# Interface mutations in a nanobody against a nuclear transport factor 2 family protein

The starting design was a 124-residue nanobody (VHH) that sat along the N-terminal segment of its target, a nuclear transport factor 2 family protein from Bacillaceae. All structures and mutation effects were computed, and none was measured experimentally.

Target: MQFESLIVECAENCGNAPKKELLRDLTIAFAKNDTEFCINCMRDDIVWELIGQNRFEGIGEYKEALNDWKKHQVKHLIIHNIITHGNTASLNGTMILQNETKIDFCDVYNFGGFGKKAKIKKITSYVIKTI

Starting design: QVQLQQSGGGLVQAGGSLRLSCAASGRTSSIDLMGWFRQAPGKEREFVGGIIAKTGTITYADSVRGRFTISRDDAKATVYLQMNSLKPEDTAVYYCATEVRLPSGKVIVFKVIWGQGTQVTVSS

Numbering is sequential along each chain, not by an antibody scheme, and residues belong to the binder unless labelled as the target's.

CDR3 paired with a target strand, the backbones of Lys106, Ile108 and Phe110 hydrogen bonding to those of target Cys10, Val8 and Leu6, respectively. The Phe110 ring covered target Leu6, Val8 and Ile28, while Glu99 bonded to the backbone of target Glu4 and formed a salt bridge with target Lys32. Leu33, Phe37, Ala97 and Val112 surrounded target Phe3, and Leu33 and Phe47 lay against target Met1.

## Round 1: I52K+F110Y+K111E

I52K+F110Y+K111E ranked better than the starting design and became the running best. Tyr110 kept the contacts of phenylalanine and also reached target Lys32 on a helix, plausibly because a hydroxyl-tipped ring suits a hydrophobic patch with a polar edge. In CDR2, Lys52 rested against target Met1, which isoleucine had only grazed. Position 111 remained marginal to target Ser5. No mutation could be credited alone.

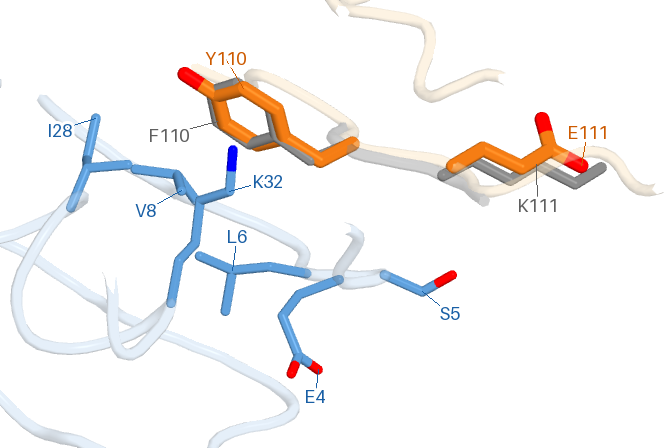
F110Y+K111E near target Ser5, Leu6, Val8, Ile28 and Lys32, with old side chains in gray, new ones in orange and target residues in blue. Each close-up shows one of several predicted models, with close polar atoms joined by dashes; the text goes by what most predictions agree on, which may be fewer bonds.

## Round 2: K52D+L102E+K106N+V109T

K52D+L102E+K106N+V109T was predicted to be helpful and was carried forward. Asn106 preserved the backbone bond to target Cys10 but, in this model, lacked the lysine's packing against target Ala11. Asp52 largely withdrew from target Met1, and positions 102 and 109 made little or no contact before or after. The contacts did not explain the gain.

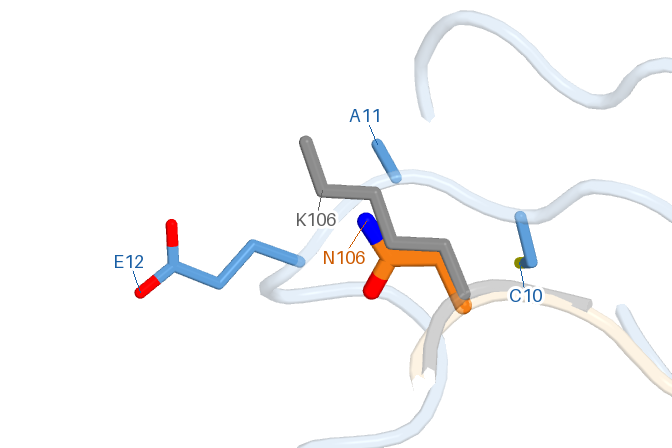
K106N beside target Cys10, Ala11 and Glu12.

## Round 3: D32E+E99N+V100T+P103Q

With D32E+E99N+V100T+P103Q the design ranked higher and replaced the running best. Asn99 traded the salt bridge to target Lys32 for a hydrogen bond, still held the backbone of target Glu4, and added packing against target Phe3. A short amide may fit well between these polar and aromatic groups, although its effect was not isolated. Glu32 in CDR1 now brushed target Lys32, while positions 100 and 103 stayed off the interface.

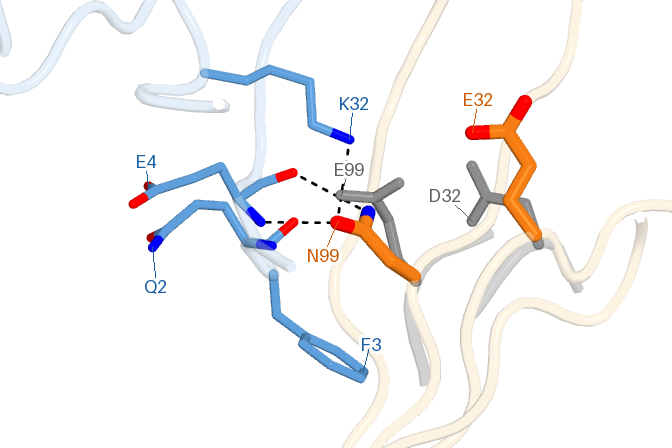
E99N+D32E with target Phe3, Glu4 and Lys32.

## Round 4: E32Q+D52G+N106G+V107W

E32Q+D52G+N106G+V107W ranked worse and was dropped. In the running best, Asn106 lay against target Cys10 and Ala11 and hydrogen bonded to the backbone of target Glu12. Glycine, lacking a side chain, kept only the backbone pairing with target Cys10. New packing of Trp107 against target Ile7 and Glu9, and of Ile108 against target Val8, apparently did not compensate. Positions 32 and 52 remained peripheral.

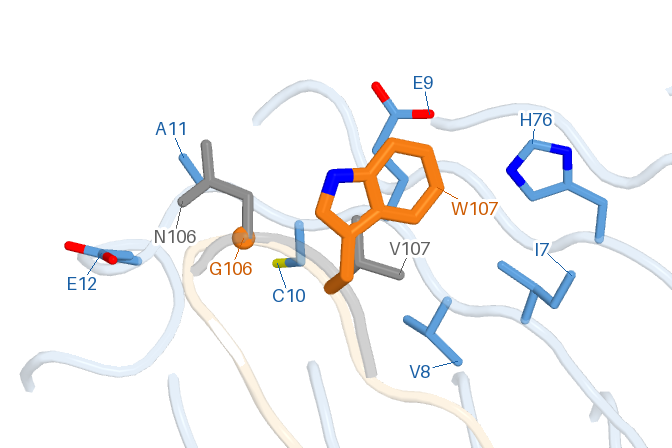
N106G+V107W along target Ile7 to Glu12.

## Round 5: G35V+A97L+V112R

G35V+A97L+V112R was expected to reduce affinity greatly and was rejected. Arg112 formed a salt bridge and a backbone bond with target Glu4, but the pose shifted. Target Phe3 lost its packing with positions 33, 37, 97 and 112 and met Ile113 instead, and Leu33 also left target Met1. Gly35 and Ala97 had both bordered target Phe3, so larger residues probably took up space needed by its ring.

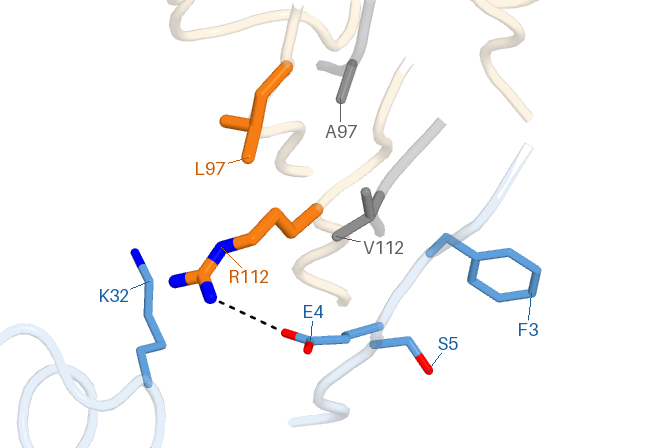
V112R+A97L near target Phe3, Glu4 and Ser5.

## Round 6: L33I+T57I+A97M

L33I+T57I+A97M ranked far lower than the running best. Ile33 held target Met1 but lost target Phe3, as did Met97, and Ile57 gave up a faint contact with target Met1. Although unchanged, Asn99 lost its packing and hydrogen bonds. A long side chain at 97, altered branching at 33, or both may have distorted the pocket for target Phe3.

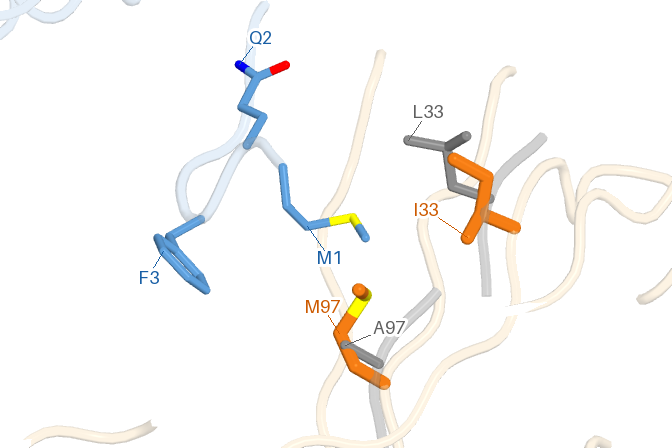
L33I+A97M with target Met1, Gln2 and Phe3.

## Round 7: G50R+T98L+T109Y+Y110F

G50R+T98L+T109Y+Y110F was expected to hurt and was not kept. Arg50 in CDR2 reached target Gln2 and Phe3, Tyr109 gained target Ile7, and Leu98 remained marginal. Phe110 reproduced the tyrosine's contacts, including target Lys32, so that contact did not require the hydroxyl. Elsewhere, Leu33 lost its packing against target Met1, and Asn106 against target Cys10, which may have outweighed the additions.

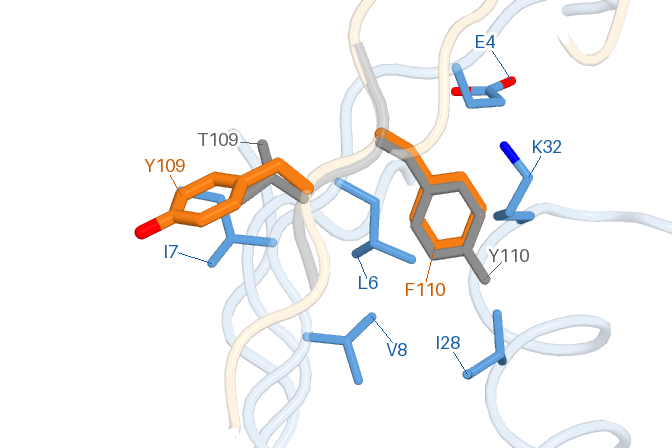
Y110F+T109Y near target Leu6, Ile7, Val8, Ile28 and Lys32.

## Round 8: L33F+D52E+N106Y+V107A

L33F+D52E+N106Y+V107A was predicted to be very harmful, leaving the running best unchanged. The variant could not be placed reliably on the target, so its contacts were unknown. Aromatic rings had replaced Leu33, next to target Met1 and Phe3, and Asn106, next to target Cys10 and Ala11, possibly crowding both ends of the interface at once.

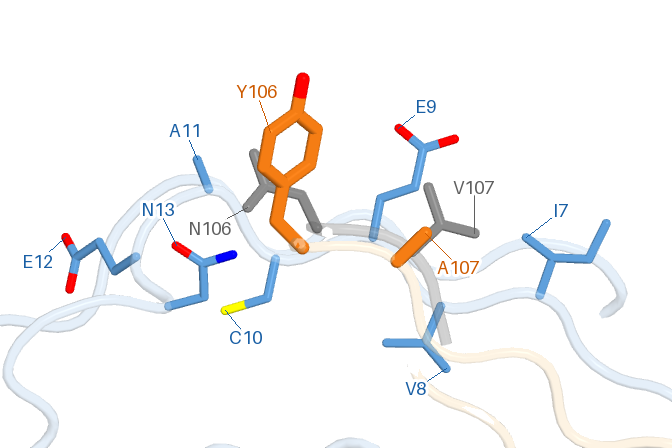
N106Y+V107A along target Ile7 to Asn13.

## Round 9: D52I+A97W+N106R+E111Y

The D52I+A97W+N106R+E111Y variant ranked far worse and was discarded. No dependable binding mode emerged. Tryptophan in place of the small Ala97 could have excluded target Phe3 from its pocket. Arg106 seemed a less likely cause, because the similarly long, positive lysine had been accommodated there in the starting design.

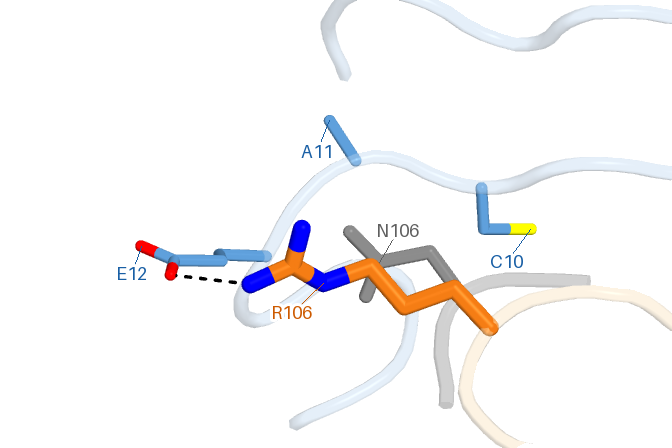
N106R beside target Cys10, Ala11 and Glu12.

## Round 10: E32L+N99E+V107T+E111D

E32L+N99E+V107T+E111D was predicted to be harmless, ranking about level with the running best without displacing it. Glu99 regained the salt bridge to target Lys32 and kept the bond to target Glu4, but no longer pressed against target Phe3. Thr107 added packing and a hydrogen bond to target Glu9, which valine had only skimmed. Positions 32 and 111 stayed peripheral. The gains and losses may have cancelled, or each may have been small.

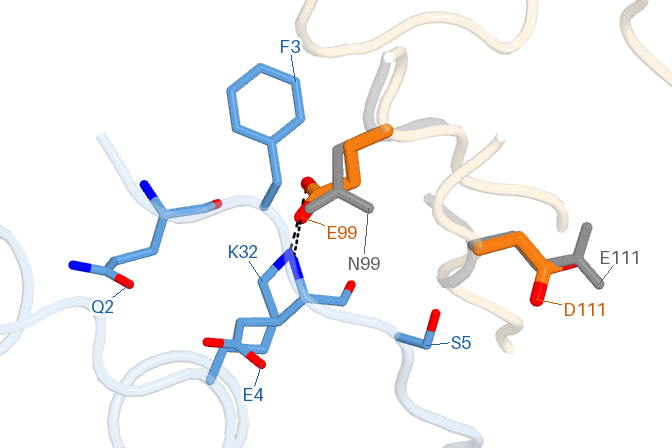
N99E+E111D with target Phe3, Glu4, Ser5 and Lys32.

## Round 11: L33Q+M34E+G35M+Y110Q

L33Q+M34E+G35M+Y110Q was expected to hurt severely and was set aside. Its position on the target was uncertain. Polar glutamines had replaced Leu33, which covered target Met1 and Phe3, and Tyr110, which covered target Leu6, Val8 and Ile28. Poorer burial of these hydrophobic groups was a plausible cause, as were the new charge at 34 and added bulk at 35 near target Phe3.

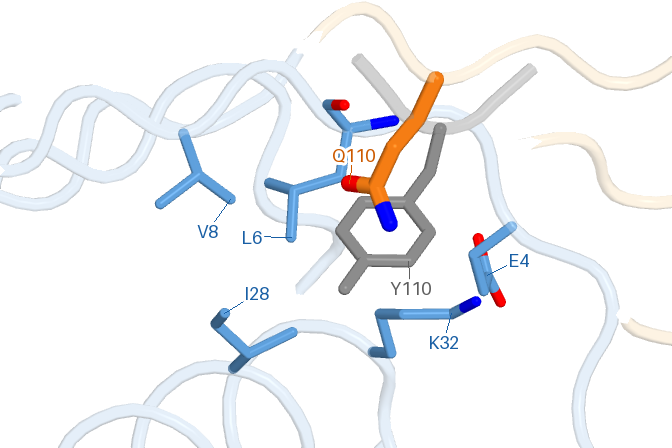
Y110Q, laid onto the earlier design's pose, with target Leu6, Val8, Ile28 and Lys32.

## Round 12: G50R+T57I+V107Y+I108M

After G50R+T57I+V107Y+I108M the design ranked much lower, and the running best stood. Arg50 met target Phe3 and formed a salt bridge with target Asp34, while Tyr107 and Met108 added packing against target Glu9 and Val8, respectively. However, Leu33, Phe47 and position 57 all lost target Met1, with Phe47 moving to target Gln2, and Val112 lost its bond to target Ser5. As in round 7, arginine at 50 may have displaced the target's N-terminus.

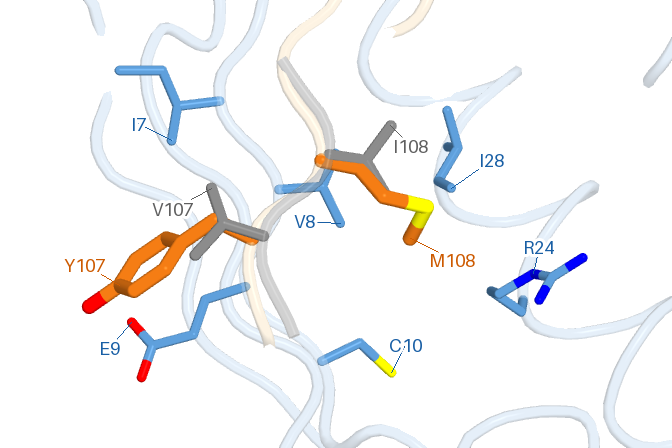
I108M+V107Y near target Ile7, Val8, Glu9 and Cys10.

## Round 13: E32R+L33F+G35P+T57I

A large reduction in affinity was predicted for E32R+L33F+G35P+T57I, which was not retained. Phe33 and Pro35 both contacted target Phe3, but positions 33 and 57 lost target Met1, and Asn99 lost its hydrogen bonds to target Glu4 and Lys32. Arg32 made no lasting contact. Reshaping the CDR1 side of the pocket may have moved the target out of alignment with Asn99.

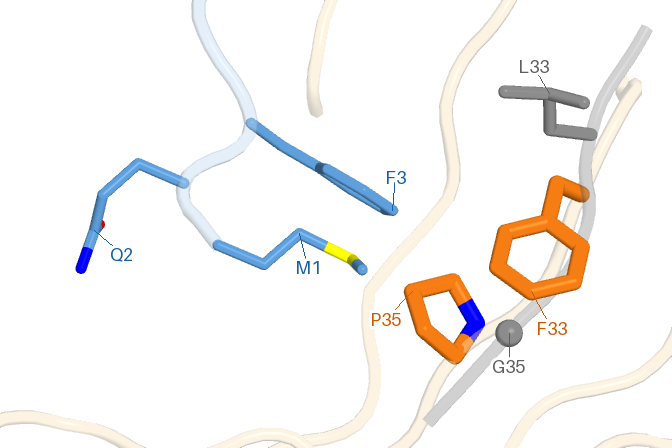
L33F+G35P with target Met1, Gln2 and Phe3.

## Round 14: L33M+G50V+N99F+I108W

L33M+G50V+N99F+I108W ranked much worse than the running best. Trp108 kept its backbone bond and spread over target Val8, Cys10 and Arg24. Val50 met target Met1 and Phe3, while Met33 retained only the latter. Phe99 lay against target Phe3 and Lys32, but its ring could not supply the asparagine's hydrogen bonds. Extra hydrophobic contact appeared to be a poor substitute for the earlier fit.

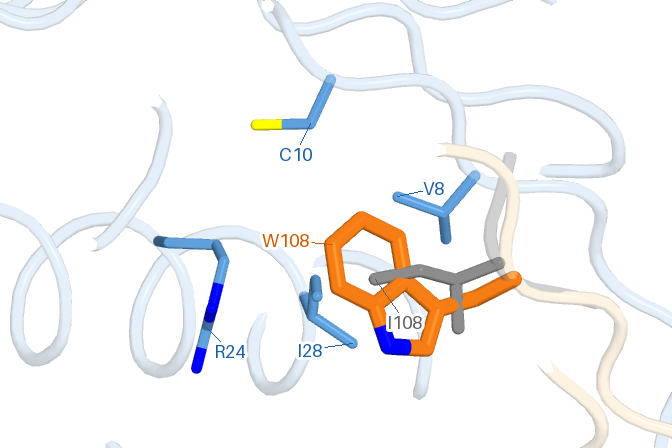
I108W among target Val8, Cys10, Arg24 and Ile28.

## Round 15: G35V+N106M+V107I+Y110N

G35V+N106M+V107I+Y110N was predicted to be strongly harmful and was rejected. The modelled complex was too uncertain to assign contacts. Asparagine at 110 was probably too small and polar to cover target Leu6, Val8 and Ile28. The variant also added bulk at 35 beside target Phe3 and removed the amide at 106 near target Glu12.

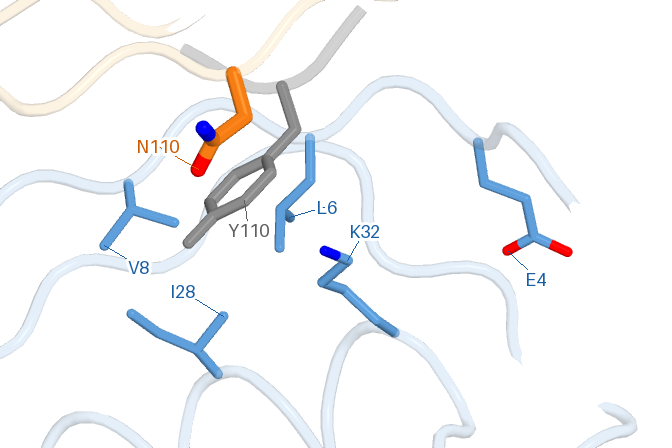
Y110N near target Leu6, Val8, Ile28 and Lys32.

## Round 16: L33I+N106D+I108Y+Y110S

L33I+N106D+I108Y+Y110S ranked far lower and was dropped. It did not settle into a credible pose. Serine removed the ring at 110 that had spanned the target's strand and helix, and Asp106 would have put a negative charge near target Glu12. Either could have contributed, as could the altered shapes at 33 and 108.

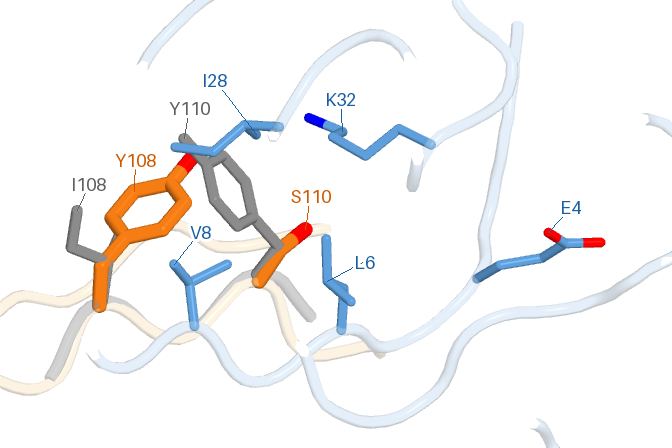
Y110S+I108Y with target Leu6, Val8, Ile28 and Lys32.

## Round 17: I51W+N99G+V107T+I108F

I51W+N99G+V107T+I108F was expected to reduce affinity sharply and was not adopted. Gly99 lost the hydrogen bonds to target Glu4 and Lys32 and scarcely reached target Phe3. Phe108 gained packing against target Val8 and Arg24, while Asn106 lost its packing against target Cys10. Trp51 remained marginal, and Thr107 did not repeat the hydrogen bond of round 10. The missing side chain at 99 was a likely contributor.

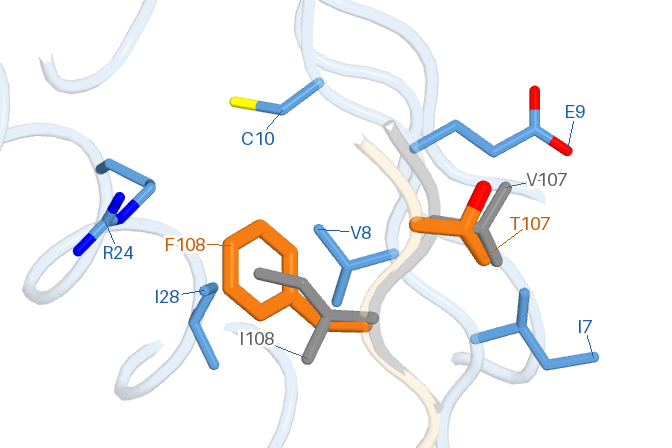
I108F+V107T near target Val8, Glu9, Cys10 and Arg24.

## Round 18: V107N+I108Y+Y110V

V107N+I108Y+Y110V ranked far worse and was discarded. No trustworthy placement was found. Valine is hydrophobic, but was probably too short to span target Leu6, Val8, Ile28 and Lys32 as Tyr110 had. Its effect could not be separated from those of Asn107 and the bulky Tyr108 on the same strand.

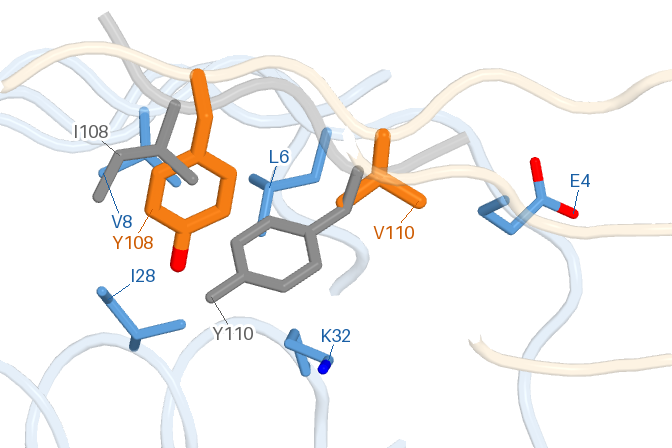
Y110V+I108Y beside target Leu6, Val8, Ile28 and Lys32.

## The final design and the target's preferences

The best design overall came from round 3 and ranked far better than the start, with a confidently predicted interface. It carried D32E+I52D+E99N+V100T+L102E+P103Q+K106N+V109T+F110Y+K111E.

Final design: QVQLQQSGGGLVQAGGSLRLSCAASGRTSSIELMGWFRQAPGKEREFVGGIDAKTGTITYADSVRGRFTISRDDAKATVYLQMNSLKPEDTAVYYCATNTREQSGNVITYEVIWGQGTQVTVSS

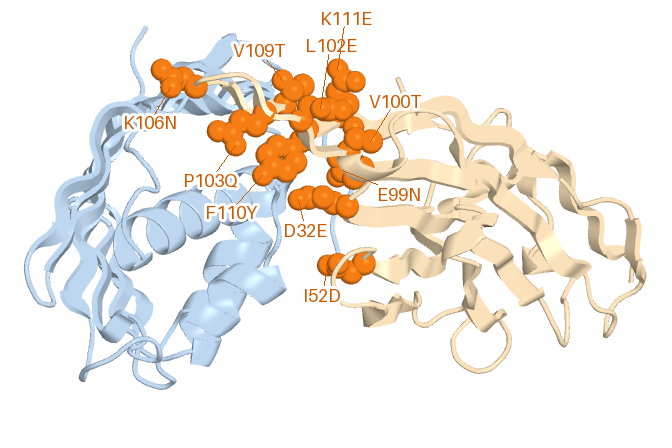
The final complex, with the target in pale blue, the binder in pale orange and side chains that differ from the start as orange spheres.

The predictions favored a CDR3 strand paired through positions 106, 108 and 110 with the backbone of target Cys10, Val8 and Leu6. Position 110 called for an aromatic ring over target Leu6, Val8 and Ile28: tyrosine and phenylalanine both served, whereas every variant with a non-aromatic residue there lacked a reliable pose. Asparagine suited position 106, and position 99 did best with a polar side chain, asparagine or glutamate, able to engage both the backbone of target Glu4 and target Lys32. Arg101 lay close to the like-charged target Arg24, a possible liability that went untested.

The predictions also favored an intact hydrophobic cradle for target Met1 and Phe3, built from Leu33, Phe37, Phe47 and Val112, with small Gly35, Gly50 and Ala97 leaving room. They argued against enlarging those small residues or replacing Leu33 or Ile108, although such mutations were only ever tested in combination. Bulky side chains often added contacts, yet the variants carrying them ranked lower when the existing packing or hydrogen bonds gave way.